A glutamate lies on a strand of this Actinomyces oxidoreductase with a tyrosine to one side and an isoleucine to the other, a charge among greasy neighbors. That patch is where our starting nanobody sits. Every structure and outcome here is a computed prediction, and none comes from an experiment.

The target: MPLVSWEPLRGSADALDPVAEALGGDPSKSLLVQETAELAAVAASLGKPTQLIWQRLRRGIYHEAILSVEGVITLSDGRSFTDPTSAANAAQAVTDADGWRVWRVGVHGAHLGDLRDDLADRSF

The starting nanobody: QVQLVESGGGLVQAGGSLRLSCAASGFIFRRAIMHWYRQAPGKEREWVAAIISGNDETHYADSVKGRFTISRDNAKNTVYLQMNSLKPEDTAVYYCNVNNIRPGYGIYSYWGQGTQVTVSS

This is the structural model for those sequences.
Amino acid sequence: MPLVSWEPLRGSADALDPVAEALGGDPSKSLLVQETAELAAVAASLGKPTQLIWQRLRRGIYHEAILSVEGVITLSDGRSFTDPTSAANAAQAVTDADGWRVWRVGVHGAHLGDLRDDLADRSF
Amino acid sequence: QVQLVESGGGLVQAGGSLRLSCAASGFIFRRAIMHWYRQAPGKEREWVAAIISGNDETHYADSVKGRFTISRDNAKNTVYLQMNSLKPEDTAVYYCNVNNIRPGYGIYSYWGQGTQVTVSS
């Protein structure tokens, strides 16, 4: 029985990372591709379009998006992204957001990073 | 002040159609994600469909995909839910929903009063 036919293996970005080689050996680009694969895995495990919420009341931050089953985050203004950090940076017009920590599944749900980590644990 | 008013519910036989409307005000409609939810007696409220107002991208729960269509009219600040091939299982109160910041409370979910849809055999 196939477990997950397209689920990426977690590996070091420093060695034997074929995505880093394809992107000219830049570890930042390899991490982005890894985030893209991880988001796709989370989206597939959710199995349905899922609301994402980012809020920080003290800082006046509020953003809503939809995560598709295919792993695409679309912001309320229509811009689309395939990794959580690019979506977060665009939503707040910043360069240093951590998309895995800021996006929650629904108003009361888990952070995307928790879902990613749960999938990694189940693979062991 | 965010205000949502649903209309268009009613009694219909299985296989029939209804079109729900949600008149919206008090927020920037073009930059919102508008949702339809439904709640059947004794069940939790369930998400049905969403439209991303910035680009008209639509998303549906599996249970309604292919039968229901969400749409909007920016000129009227109105969201629609066209419901075709209705089944008794679609019987519920249907709610329009939008989320926005509420000072002092964080994200607040705004809901209309709901409109009853009843599908008979």
């Amino acid at each position: 029985m196939p477990l997950v036919s397209w689920e990426p293996l977690r590996g070091s970005a420093d060695a034997l990372d074929p995505v880093a080689e394809a992107l000219g050996g830049d570890p930042s680009k390899s991490l982005l591709v890894q985030e893209t694969a991880e988001l796709a895995a989370v989206a597939a495990s959710l199995g349905k379009p899922t609301q994402l919420i980012w809020q920080r009341l003290r800082r006046g931050i509020y953003h809503e998006a939809i995560l598709s089953v295919e792993g695409v985050i679309t912001l309320s203004d229509g811009r689309s992204f395939t990794d959580p950090t690019s979506a977060a940076n665009a939503a707040q017009a910043v360069t240093d957001a951590d998309g895995w920590r800021v996006w929650r599944v629904g108003v009361h749900g888990a952070h995307l990073g928790d879902l990613r980590d749960d999938l990694a644990d189940r693979s062991f | 002040q965010v205000q949502l008013v649903e209309s268009g519910g009613g009694l219909v036989q299985a296989g029939g159609s209804l079109r729900l409307s949600c008149a919206a005000s008090g927020f920037i409609f073009r930059r919102a994600i508008m949702h339809w939810y439904r709640q059947a007696p004794g069940k939790e409220r369930e998400w049905v469909a969403a439209i991303i107002s910035g680009n008209d991208e639509t998303h549906y729960a599996d249970s309604v995909k292919g039968r229901f269509t969400i749409s909007r009219d920016n000129a009227k600040n109105t969201v629609y839910l066209q419901m075709n091939s209705l089944k008794p299982e679609d019987t519920a109160v249907y709610y329009c929903n939008v989320n926005n910041i509420r000072p002092g409370y964080g994200i607040y979910s705004y809901w209309g009063q709901g409109t009853q849809v009843t599908v008979s055999s």

Numbering is sequential along each chain, with no antibody scheme. At the outset, the binder's H35 hydrogen-bonds to the glutamate, target E64, while framework W47 rests on target P49. CDR1 and CDR2 cover target I66 and the loop around S76, and CDR3 reaches target Y62. All edits are to the binder, and each mutant is compared with the working design, the best so far.

Problem: What do G54N and N100D do? In CDR2, G54 shares a backbone hydrogen bond with target S76, while N100 in CDR3 only grazes target Y62.

Solution: The mutant comes out far behind in the prediction, with no reliable placement on the target. The loop may need glycine's flexibility, or the new aspartate may be unwelcome near target E64.

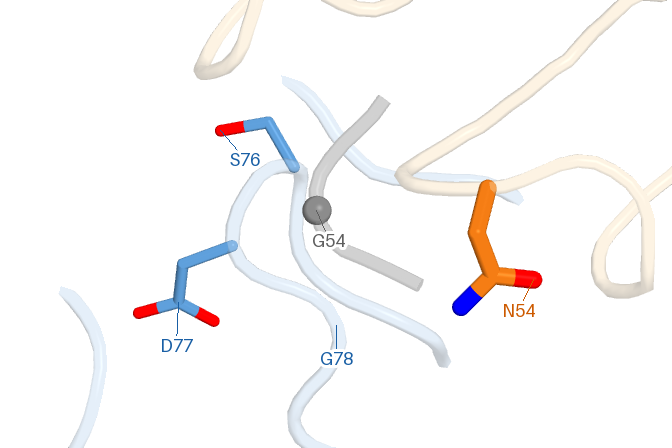
G54N beside target S76, D77 and G78, with the old side chain gray, the new one orange and target residues blue. The close-ups each come from a single predicted structure, whose polar contacts are dashed; the text goes by what most predictions agree on, which may be fewer bonds.

Problem: How do E57T and Y105S fare? E57 in CDR2 leans on target T74 and hydrogen-bonds to it, and Y105 in CDR3 brushes target L57.

Solution: This is a better predicted binder and becomes the working design. Neither new residue keeps a steady contact, but CDR3 rearranges: N100 and Y108 settle against target Y62, while I101 and I107 leave it and I107 also stops resting on target Q55. The new grip on the tyrosine may explain the gain, though neither edit can claim it alone.

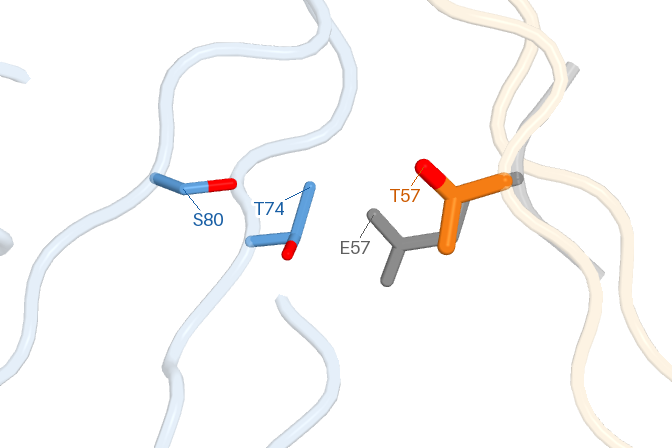
E57T with target T74 and S80.

Problem: What about A50S with H59Y, both in CDR2? A50 just reaches target I66, and H59 lies against target P49 and I66.

Solution: The pair is computed to be favorable, and both edits stay. S50 remains marginal, while Y59 keeps the histidine's contacts and adds a hydrogen bond to target T74. A larger aromatic ring plausibly suits the nonpolar proline and isoleucine.

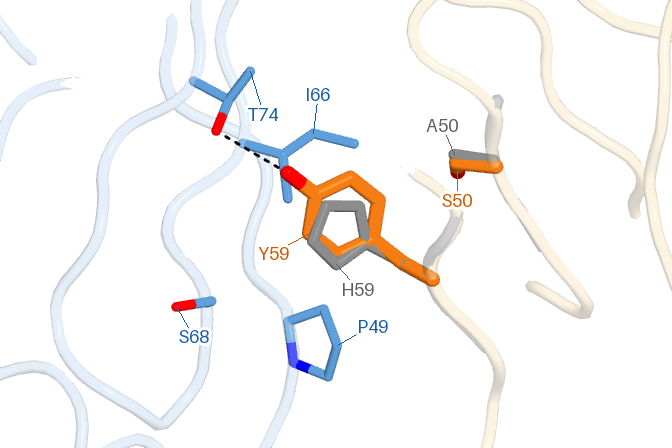
H59Y and A50S with target P49, I66, S68 and T74.

Problem: What follows from R31Y and S50I? R31 in CDR1 hydrogen-bonds through its backbone to target S76, and S50 skims target I66.

Solution: Predicted binding is far poorer, and no dependable pose emerges. Isoleucine may crowd a spot that has held only small residues, or the arginine may matter beyond its backbone.

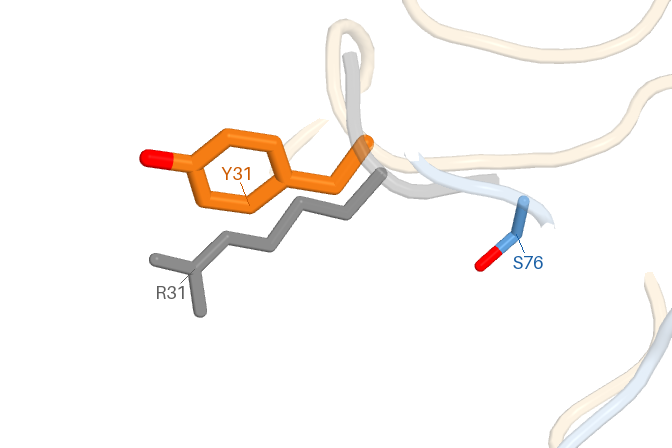
R31Y next to target S76.

Problem: Where do I33K and I52L lead? I33 in CDR1 nestles among target E64, A65, I66 and S76, and I52 in CDR2 presses on target T74 and S76.

Solution: They land far behind in the prediction, without a settled pose. Lysine could in principle pair with E64, but it probably buries a charge where a compact hydrophobe fits. Leucine's different branching may also cost something.

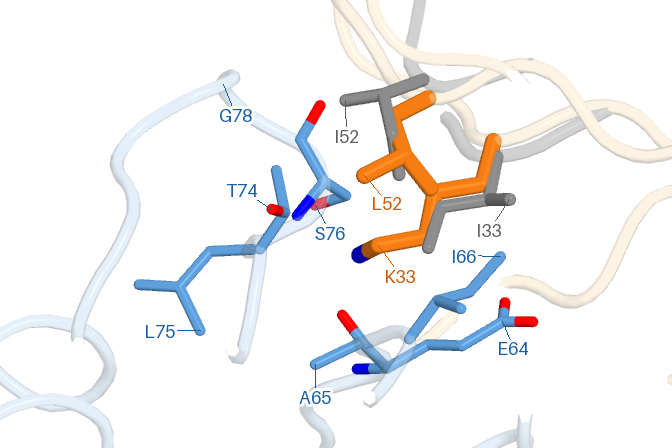
I33K and I52L with target E64, A65, I66, T74 and S76.

Problem: What happens with R31L and Y59H? R31 has its backbone bond to target S76, and Y59 covers target P49 and I66 while bonding to T74.

Solution: The edits are computed to be strongly unfavorable, and the binder's position becomes uncertain. Histidine undoes part of an earlier favorable pair, but the lost arginine could equally be responsible.

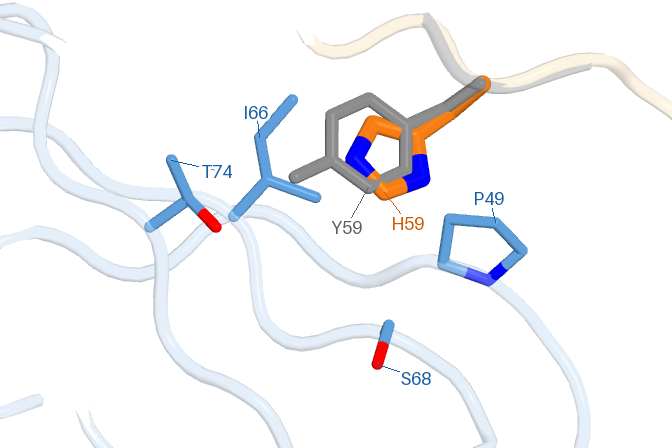
Y59H with target P49, I66, S68 and T74.

Problem: And S53Q with Y59F? S53 in CDR2 lightly touches target S76, and Y59 offers its ring to target P49 and I66 and its hydroxyl to T74.

Solution: The prediction is about level, so the working design stands. Q53 stays peripheral. F59 gives up the hydrogen bond, keeps P49 and I66, and adds target S68, which suggests that the ring matters more than the hydroxyl.

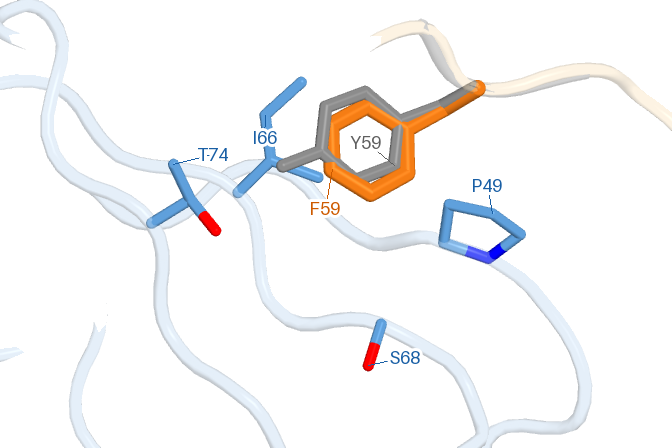
Y59F with target P49, I66, S68 and T74.

Problem: How does R31L do alongside S109D? R31 bonds to target S76 by its backbone, while S109 in CDR3 has no lasting contact.

Solution: The mutant is a much poorer predicted binder, with no convincing pose. Both edits make the binder more negative, which may be a poor match for a site containing target E64 and D77.

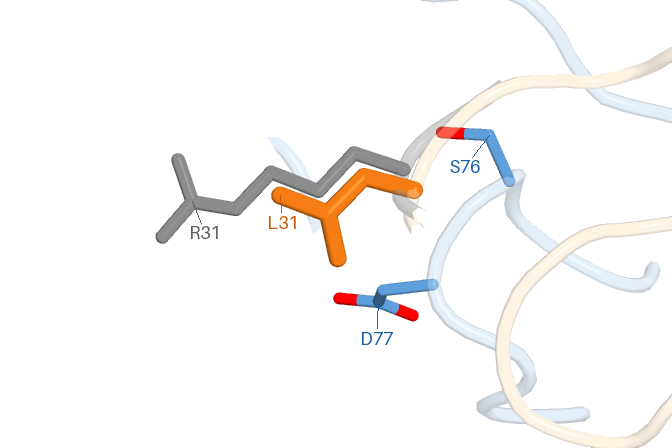
R31L beside target S76 and D77.

Problem: What comes of A32N and I52V? A32 in CDR1 grazes target S76, and I52 sits against target T74 and S76.

Solution: This mutant comes out ahead in the prediction and takes over as the working design. N32 still only grazes S76, V52 keeps both contacts, and binder Y108 now also reaches target L57. Valine retains isoleucine's branching with one carbon fewer, perhaps letting the binder seat better, but the local contacts do not explain the gain.

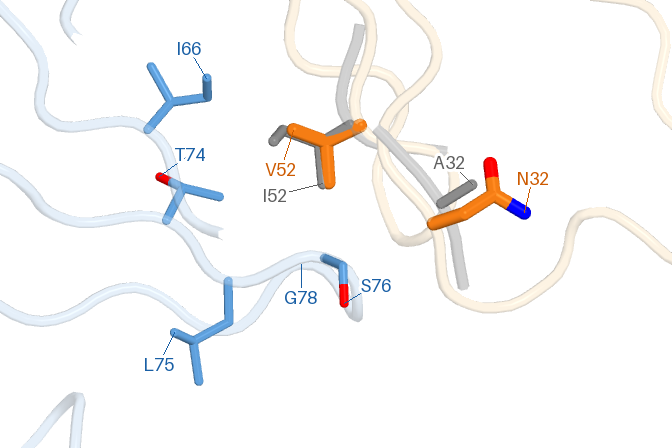
I52V and A32N with target I66, T74, L75 and S76.

Problem: What if N32A and Y59H restore two starting residues? N32 brushes target S76, and Y59 contacts target P49, I66 and T74.

Solution: Predicted binding falls far behind. A32 touches S76 just as lightly, and H59 keeps P49 and I66 but lacks the T74 bond. Phenylalanine managed without that bond, so histidine's smaller, more polar ring is a likelier cause, possibly along with the loss of N32.

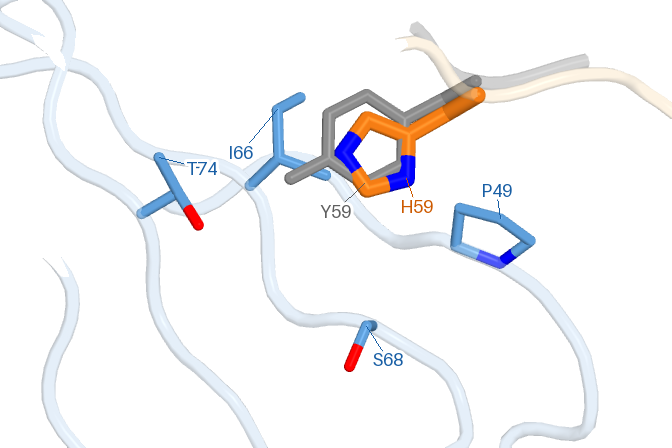
Y59H among target P49, I66, S68 and T74.

Problem: What is the effect of R31L with Y108A? R31 makes its backbone bond to target S76, and Y108 in CDR3 spans target L57 and Y62.

Solution: The combination is computed to be highly unfavorable. The pose shifts, L31 retains only a faint touch on S76, and A108 holds Y62 but loses L57. Weakening both ends of the interface probably lets the binder slide.

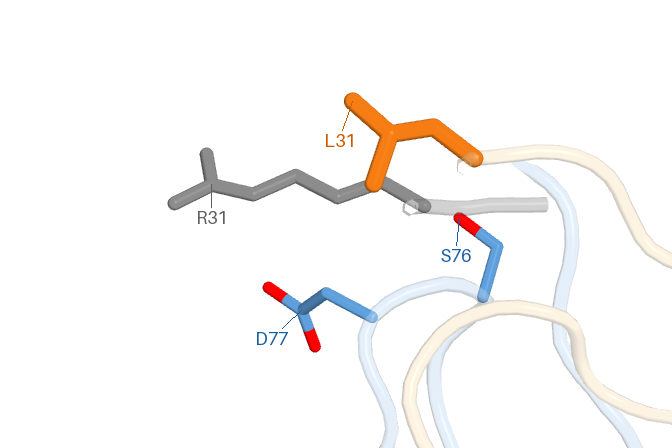
R31L with target S76 and D77.

Problem: How do N100L and Y108I compare? N100 rests on target Y62 and hydrogen-bonds to its backbone, and Y108 lies against target L57 and Y62.

Solution: The mutant is a poorer predicted binder. Neither replacement holds a steady contact, binder N99 no longer rests on target E64, and I107 moves back onto Y62. Hydrophobicity alone seems insufficient: leucine's side chain cannot hydrogen-bond, and isoleucine lacks a broad ring.

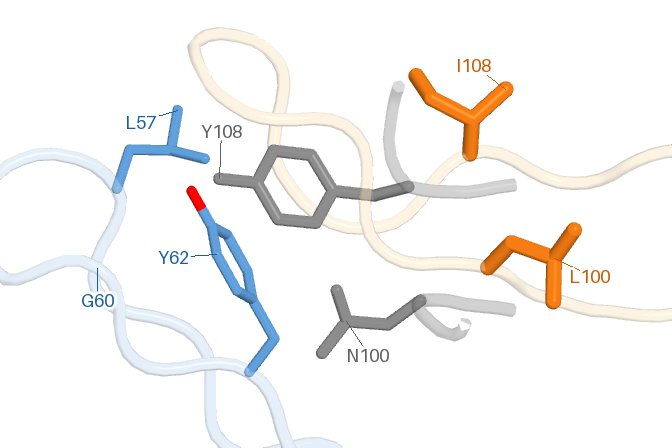
Y108I and N100L with target L57, G60 and Y62.

Problem: What about R31L paired with V52I? R31 bonds to target S76, and V52 fits against target T74 and S76.

Solution: They come out far behind in the prediction, with no trustworthy pose. Isoleucine served at 52 in earlier working designs, so suspicion falls mainly on losing the arginine.

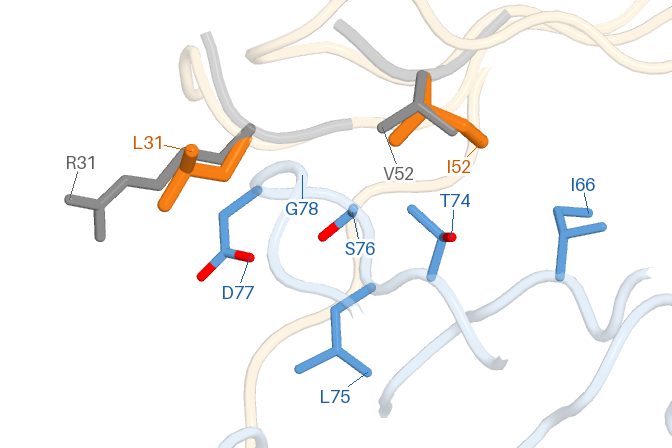
V52I and R31L with target T74, S76 and D77.

Problem: What do N32Q and I33Y bring? N32 skims target S76, and I33 is tucked against target E64, A65, I66 and S76.

Solution: This is a far poorer predicted binder that finds no clear pose. Both side chains grow, and tyrosine is probably too bulky for the snug space at 33.

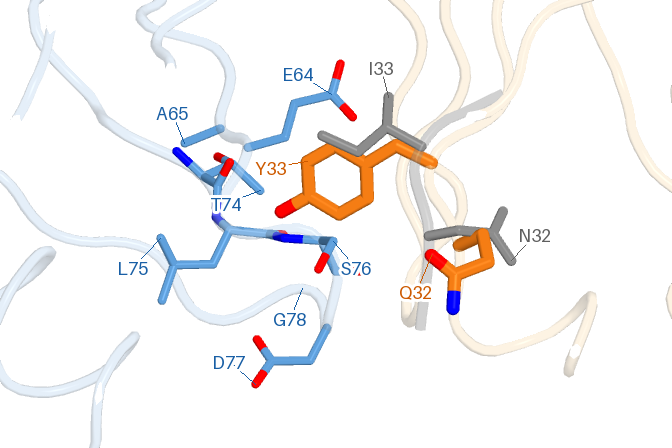
I33Y and N32Q with target E64, A65, T74 and S76.

Problem: How do R31Y and N99I turn out? R31 bonds to target S76, while N99 in CDR3 touches target Y62 and E64 and hydrogen-bonds to the latter.

Solution: The edits are computed to be very unfavorable, leaving the pose unresolved. Isoleucine would deprive the glutamate of a polar partner, though the missing arginine again clouds the cause.

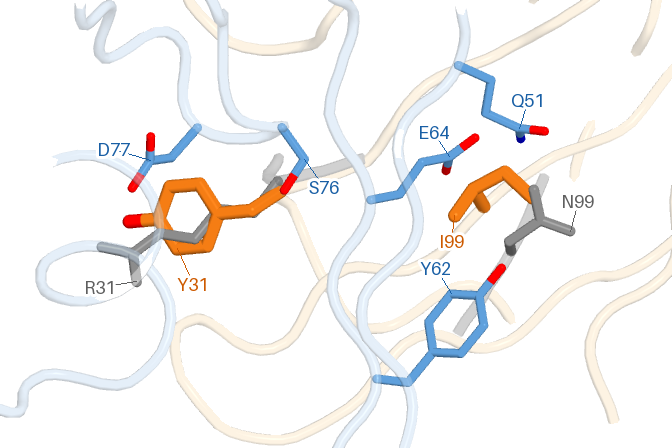
R31Y and N99I with target Y62, E64, S76 and D77.

The best design overall carries A32N, A50S, I52V, E57T, H59Y and Y105S. It is a far better predicted binder than the start, with a confidently modelled interface.

Its sequence: QVQLVESGGGLVQAGGSLRLSCAASGFIFRRNIMHWYRQAPGKEREWVASIVSGNDTTYYADSVKGRFTISRDNAKNTVYLQMNSLKPEDTAVYYCNVNNIRPGSGIYSYWGQGTQVTVSS

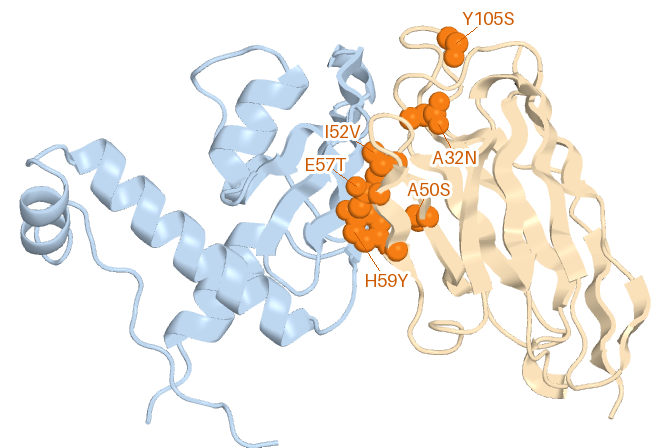
The final complex, with the target pale blue, the binder pale orange and side chains that differ from the start as orange spheres.

So what does this target want? The predictions favor polar partners for target E64, supplied by binder H35 and N99, with a compact hydrophobe, I33, beside them. Target P49 and I66 suit tyrosine or phenylalanine at binder 59, with W47 also covering the proline. Target Y62 is best served by binder N100 bonding to its backbone and Y108 bridging to target L57. Along target T74 to G78, the favored binder residues are a small branched V52, a flexible G54 and a hydrogen-bonding N55.

The predictions also favor keeping R31. Every mutant lacking it fares far worse, although it is never changed alone and its backbone bond does not explain the pattern. With the same caution about paired edits, they argue against charge or bulk at 33, histidine at 59, aliphatic replacements at 99, 100 and 108, and added aspartates in CDR3.